A seminar walk through an antibody on the flagellar regulator FlhD

Let's begin with the surface. The target was FlhD from Paraburkholderia, a bacterial protein that works with its partner FlhC to switch on flagellar genes. The binder, an antibody Fv, covered a helical face and the loop beside it. Along the helices ran acidic residues (D9, E10, D13, E28), three arginines (R16, R20, R24) and a greasy strip containing L21 and L25. T51 lay in the loop, with P52, S53 and D56 just after it.

The target sequence was: MSNDEDLLDEISDWNRTYLRLAQRLILEDRRNGTSIFGFSDEMTTLIGELTPSQIDALATSVELVCQLHTGPASIFASILH

The starting binder was: VH: QVQLQESGAEVMKPGASVKISCKATGYTFTAYFMEWVKQRPGHGLEWIGEIFPLLSLTYYNEKFKGKATFTADTSSNTAYMQLSSLTSEDSAVYYCARPYARNDYWGQGTTLTVSS VL: DIELTQSPATLSVTPGDSVSLSCRASQSILDELHWYQQKSHESPRLLIKYTNQLQSGIPSRFSGSGSGTDFTLSINSVETEDFGMYFCQQDLTMPYTFGGGTKLEIK

Structure prediction before any mutation:
Amino acid sequence: MSNDEDLLDEISDWNRTYLRLAQRLILEDRRNGTSIFGFSDEMTTLIGELTPSQIDALATSVELVCQLHTGPASIFASILH
Amino acid sequence: QVQLQESGAEVMKPGASVKISCKATGYTFTAYFMEWVKQRPGHGLEWIGEIFPLLSLTYYNEKFKGKATFTADTSSNTAYMQLSSLTSEDSAVYYCARPYARNDYWGQGTTLTVSS
Amino acid sequence: DIELTQSPATLSVTPGDSVSLSCRASQSILDELHWYQQKSHESPRLLIKYTNQLQSGIPSRFSGSGSGTDFTLSINSVETEDFGMYFCQQDLTMPYTFGGGTKLEIK
């Protein structure tokens, strides 16, 4: 097994976990989409409606699906100082 | 390589409680959901529920609410399932599993026998 | 809860035969149906996810088909290592549920 295939598999696993966790938390409380993940209202709805097969299809892309949460108060500025 | 190692077989009396462990190795324990499954002869496989260890976020099959309680110890990479108020109907093999990755992984199973 | 009904309960065959195992859901589960194999004294192993997606390392003689409520696992030319229990499972709706299983045994 090549290191490249291992990396792609790890990306897929991270994407799957990210999407499943996001969906679970959104279905418990829709406000989690914005507060925890930084999603728009539209994206929050979309993530909440994904089926398991749709999550798996998105997760098997060759790129990360997650993004940095860039809310009004960036913790990156706080850390860098 | 990924391995889920469950605790050994248990013989218990009705009314007692038991705690089954599932030690994870070969992967980042906190980055994956883990499920628990019950298997009895004649009753097939039953999904008990799941836990996301990093947050102790749990989801239970309603049938097992009040019977099963999931916990995780992230310092030892070990998930636990406690079964309370045991009856003969709890006699089964119990699996932990990490599904929904690129491959599924299962523990070897823990046989629980509840007898008076 | 979504009930999965597998048939037949037991299927007796000779190696080399081709077989089909049925799984019927009590309501539509779209394509969210998975197939597991369990050999004697072993843990279950995922064969096929999402109706027809063969898992890595599973021989190509295994295939899946169906949608909605009716699903089929097919084994083309059964080999001796294929004997054991087969379960279907749905994960569209919690609680996730399994079928009762089909035992594939040597005639």

Binder residues carry the prefix H: or L: for heavy or light chain, and are counted sequentially along each chain. Residues without a prefix belong to the target. No laboratory measurement was involved: the structures and the effects on binding were all computed.

In the starting model, the heavy chain lay along the helices. H:F33, H:F52, H:L55 and H:L57 covered the greasy strip, H:E50 paired with R24, and H:R102 paired with D9 and D13. The light chain sat over the loop through L:E32, L:Y50, L:D91 and L:L92, while L:M94 and L:Y96 reached R24. Each design below changed the running best, which at first was this starting binder.

The first design carried the mutation L:Y50R, in the second light-chain loop. The tyrosine had packed on P52, S53 and D56, and its side chain hydrogen-bonded to the backbone of P52. If L:Y50R were made, binding of this binder to the target would probably be badly compromised. The model gave no trustworthy placement for the arginine, so new contacts could not be read. The likely reason was the loss of an aromatic ring that suited the proline. The running best stayed put.

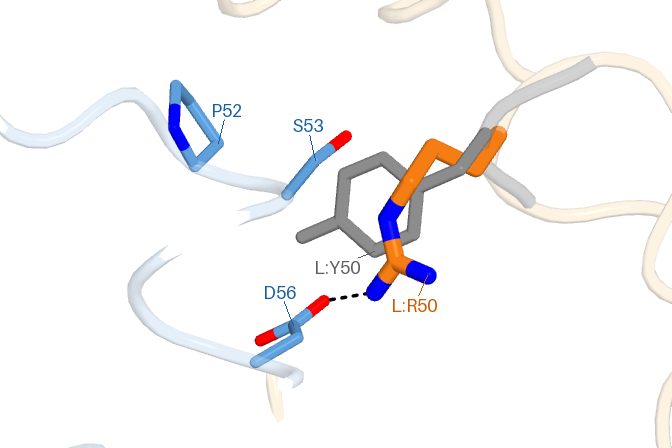
Close-up of L:Y50R with target residues P52, S53 and D56; the old side chain is gray, the new one orange and the target's residues blue. Only one of the repeated predictions is pictured each time, with dashes for its possible hydrogen bonds; a bond that most other predictions lack is treated as absent in the text.

The next design took H:R98Y, at the start of the third heavy-chain loop. The arginine had made no steady contact with the target. H:R98Y was likely, relative to the running best, detrimental to binding the target. The tyrosine only grazed D13. Around it, H:Y32 and H:R102 lost their bonds to D13 and H:A31 lost its backbone bond to T17, although H:E35 gained a salt bridge with R20. Removing a positive charge near an acidic patch may have been the cost. This mutation was dropped.

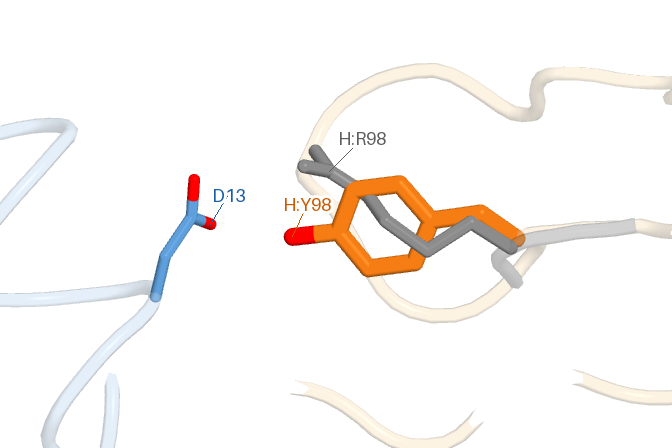
Close-up of H:R98Y with target residue D13.

Then came H:Y59R, in the second heavy-chain loop. The tyrosine had packed on R24 and E28 and hydrogen-bonded to E28. So, the H:Y59R variant versus the running best: the variant was predicted to bind far weaker. The arginine's position could not be modelled with confidence. A plausible reason was that a second positive charge had replaced an aromatic ring beside R24. The running best was unchanged.

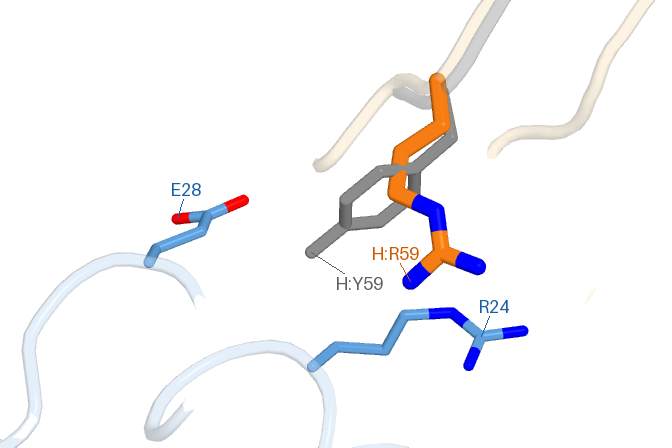
Close-up of H:Y59R, laid onto the earlier design's pose, with target residues R24 and E28.

The following design placed H:F33P in the first heavy-chain loop. The phenylalanine had packed on R20, L21 and R24. H:F33P, when placed in the running best, was predicted to shift binding strongly and unfavorably. Again the new contacts were too uncertain to read. Proline is smaller and has no aromatic ring, so it probably covered that surface poorly. The phenylalanine was kept.

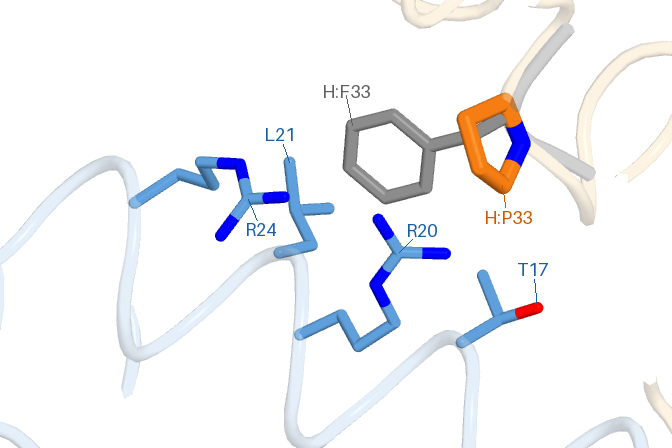
Close-up of H:F33P, laid onto the earlier design's pose, with target residues T17, R20, L21 and R24.

The same position came up again, now as H:F33N together with L:L30F. The phenylalanine's contacts were as before, and L:L30 had only brushed T51. For this double variant, the interface with the target was expected to bind far worse. Neither new side chain could be placed reliably. Swapping a greasy ring for a small polar group may have contributed, but the pair was never separated. Neither mutation was carried forward.

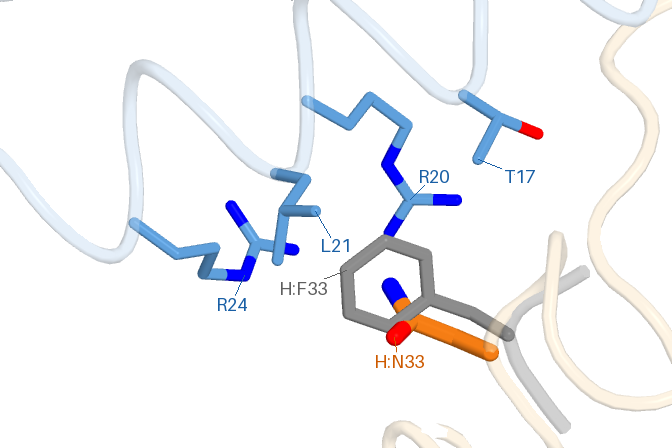
Close-up of H:F33N, laid onto the earlier design's pose, with target residues T17, R20, L21 and R24.

Back on the light chain, the next design had L:Y50L. The tyrosine still packed on P52, S53 and D56 and bonded to the P52 backbone. Following L:Y50L, the binder–target complex showed severely impaired predicted binding. The leucine had no dependable modelled position. Leucine is greasy but neither aromatic nor able to hydrogen-bond through its side chain, which probably mattered here. The tyrosine stayed.

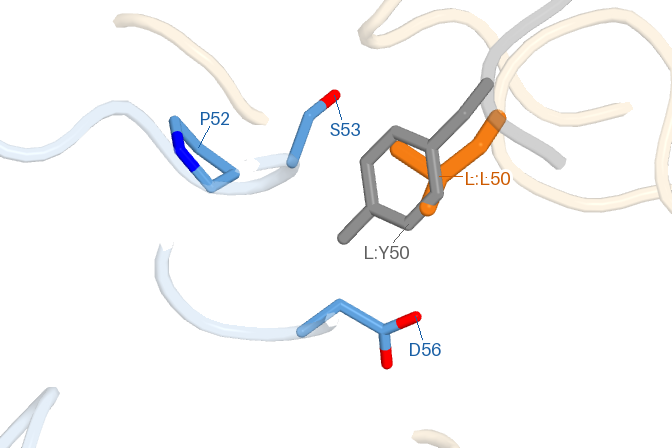
Close-up of L:Y50L with target residues P52, S53 and D56.

Next was L:D31E, in the first light-chain loop, where the aspartate had made no steady contact. If L:D31E were made, binding of this binder to the target would probably be improved. The glutamate hydrogen-bonded to S53, while its neighbour L:E32 gave up its bond to T51. The likely reason was reach: glutamate carries the same charge on a longer side chain. This design became the running best, so L:D31E was carried forward.

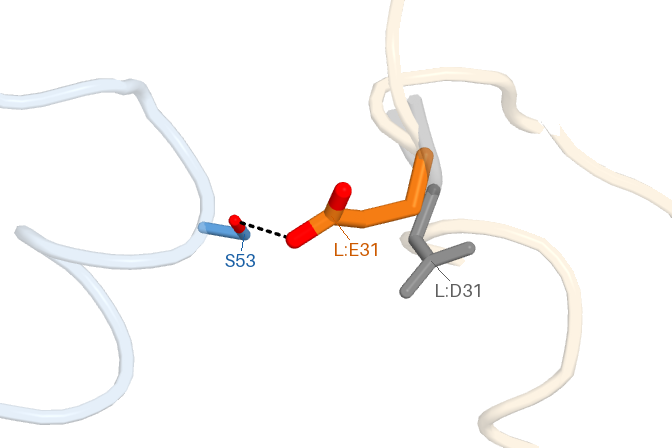
Close-up of L:D31E with target residue S53.

The next design was H:R102G, in the third heavy-chain loop. The arginine had packed on D9 and D13 and formed salt bridges with both. H:R102G was likely, relative to the running best, strongly detrimental to binding the target. The glycine touched nothing steadily. H:P99 and H:Y100 picked up some hydrogen bonds, but L:K49 lost its salt bridge with D56 and L:Y50 its bond to P52. Glycine has no side chain to answer the two acids, which probably explained much of the loss. The arginine was retained.

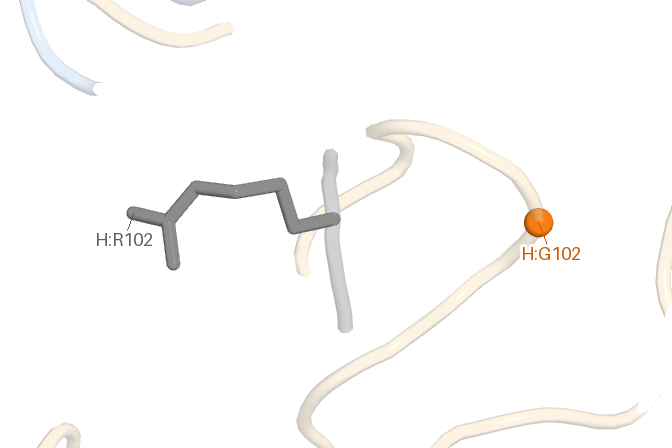
Close-up of H:R102G, with the old binder laid onto the new pose; no target residue is close enough to be drawn.

After that came L:L92V, in the third light-chain loop. The leucine had packed on T51. So, the L:L92V variant versus the running best: the variant was predicted to bind weaker. The valine merely skimmed P52. Being shorter, it probably filled the space less well. The leucine stayed.

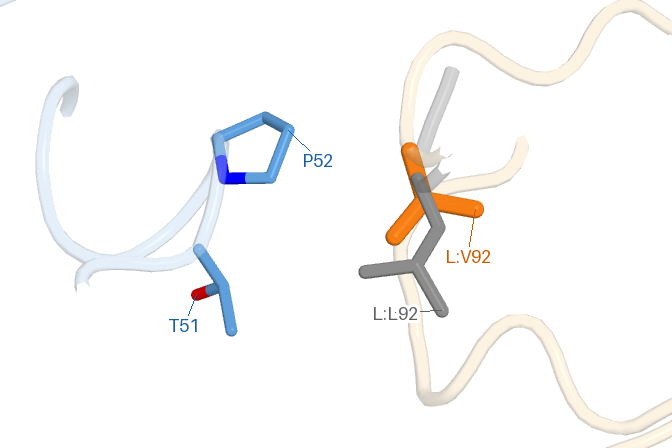
Close-up of L:L92V with target residues T51 and P52.

Two mutations arrived together next, H:P99M and H:R102H. H:P99 had only grazed R20, while H:R102 held its packing and salt bridges with D9 and D13. The pair, when placed in the running best, was predicted to shift binding favorably. H:M99 made no steady contact. H:H102 still packed on D9 and D13, and hydrogen-bonded to D13 through both its side chain and its backbone. Those bonds may have helped, but the two mutations were not tested apart. Both were carried forward, alongside L:D31E.

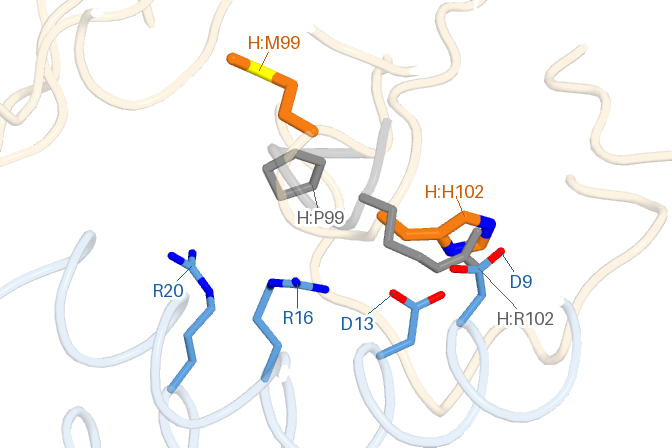
Close-up of H:R102H and H:P99M with target residues D9, D13, R16 and R20.

Another pair followed, H:Y59F with L:Q53R. H:Y59 had packed on R24 and E28 and bonded to E28; L:Q53 had scarcely met D56. For this variant, the interface with the target was expected to bind about as well as before. The phenylalanine kept its packing on R24 but lost E28, while L:R53 formed a salt bridge with D56. Gain and loss may have cancelled, though the pair cannot tell us. The running best was retained without them.

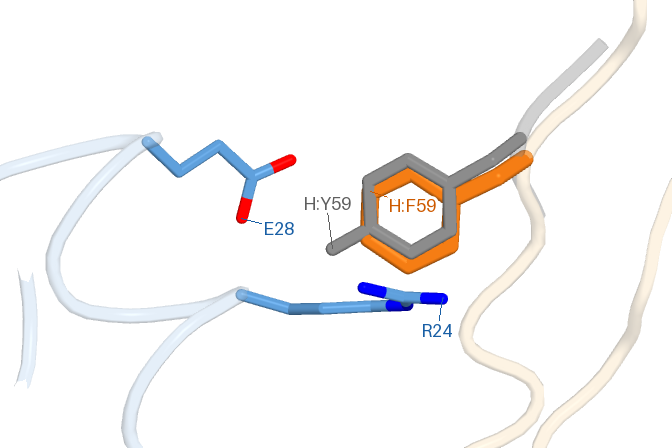
Close-up of H:Y59F with target residues R24 and E28.

The next design had H:L55V, in the second heavy-chain loop, where the leucine had packed on L21. Following H:L55V, the binder–target complex showed essentially unchanged predicted binding. The shorter valine no longer made steady contact, so that one greasy touch probably contributed little. The leucine was kept.

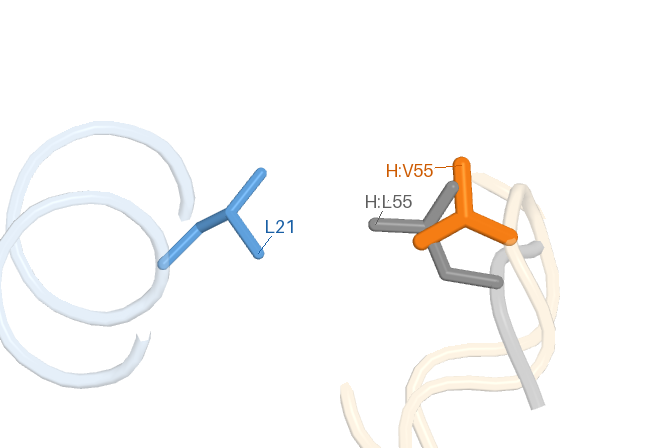
Close-up of H:L55V with target residue L21.

Then H:A101Y, in the third heavy-chain loop. The alanine had only brushed D13 and R16. If H:A101Y were made, binding of this binder to the target would probably be improved. The tyrosine packed on D13, R16 and T17 and hydrogen-bonded to T17. H:R98 also gained a salt bridge with D13, while H:Y32 lost its bond there. A large aromatic side chain probably covered surface that alanine left open. H:A101Y joined the running best.

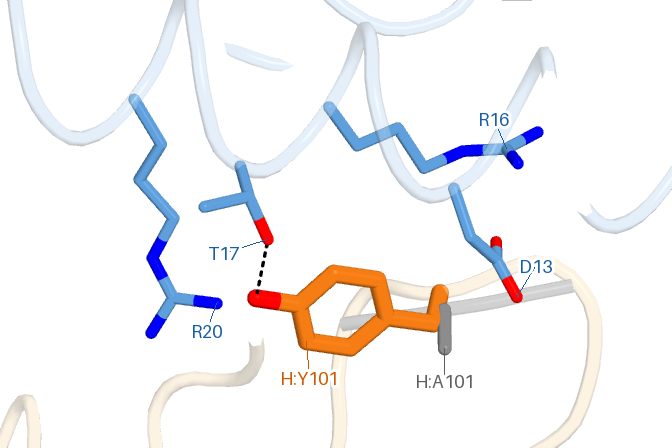
Close-up of H:A101Y with target residues D13, R16, T17 and R20.

Two arginines came next, H:Y32R and H:Y101R. H:Y32 had packed on D13, and H:Y101 had the contacts just described. The pair was likely, relative to the running best, strongly detrimental to binding the target. Yet H:R32 formed salt bridges with E10 and D13, and H:R101 formed one with D13. Meanwhile H:A31 lost its bond to T17 and H:H102 both of its bonds to D13. Those losses may have outweighed the new charge pairs, but the contacts don't settle it, nor say which arginine did the harm. Both tyrosines stayed.

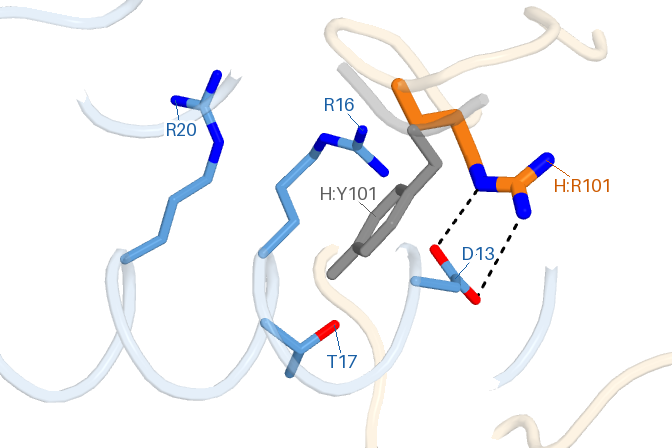
Close-up of H:Y101R with target residues D13, R16, T17 and R20.

The next design was L:T93R, in the third light-chain loop, where the threonine had touched nothing steadily. So, the L:T93R variant versus the running best: they were predicted to bind about the same. The arginine found no steady contact either, which fits the flat result. It was not adopted.

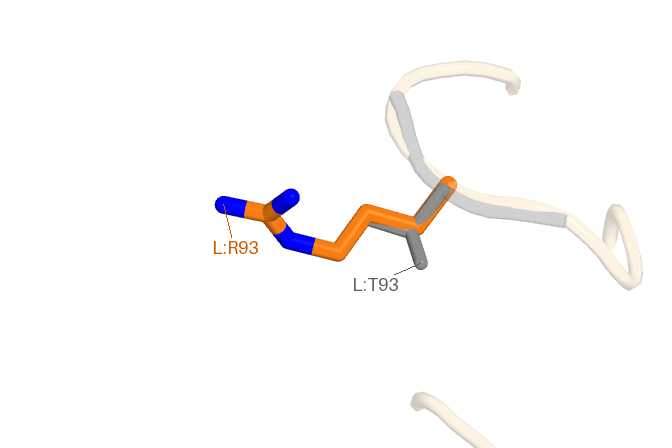
Close-up of L:T93R; no target residue is close enough to be drawn.

That left the design with L:D31E, H:P99M, H:R102H and H:A101Y as the overall best, predicted to bind far better than the starting binder. Its modelled interface also had H:E35 paired with R20, and H:E50 with both R20 and R24.

The final binder was: VH: QVQLQESGAEVMKPGASVKISCKATGYTFTAYFMEWVKQRPGHGLEWIGEIFPLLSLTYYNEKFKGKATFTADTSSNTAYMQLSSLTSEDSAVYYCARMYYHNDYWGQGTTLTVSS VL: DIELTQSPATLSVTPGDSVSLSCRASQSILEELHWYQQKSHESPRLLIKYTNQLQSGIPSRFSGSGSGTDFTLSINSVETEDFGMYFCQQDLTMPYTFGGGTKLEIK

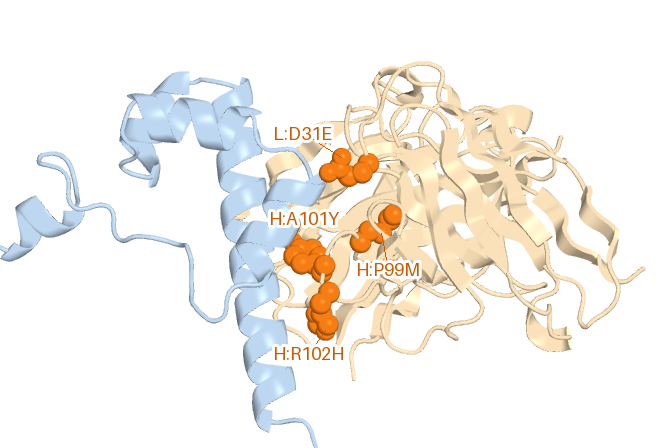
The whole final complex, target pale blue and binder pale orange, with the side chains that differ from the start as orange spheres.

So what does this target want from a binder? The predictions favor an aromatic, greasy residue at H:33 over R20 and L21, and a tyrosine at L:50 over P52, S53 and D56; neither position tolerated the replacements tried. At H:59 they favor an aromatic ring over arginine, and the hydroxyl may be dispensable, though phenylalanine was tested only with L:Q53R. Near D9 and D13, they favor a side chain at H:102 that can engage the acids, as arginine and histidine did and glycine could not, and arginine over tyrosine at H:98. Histidine's own share of the gain remains open, because H:P99M came with it. Tyrosine at H:101 is favored over alanine, glutamate at L:31 over aspartate, and leucine at L:92 over valine. H:55 and L:93 look more forgiving. What the predictions advise against is trimming the aromatic contacts, leaving the acids unanswered, or assuming that extra salt bridges must help: the paired arginines at H:32 and H:101 made several and were still predicted to bind far worse.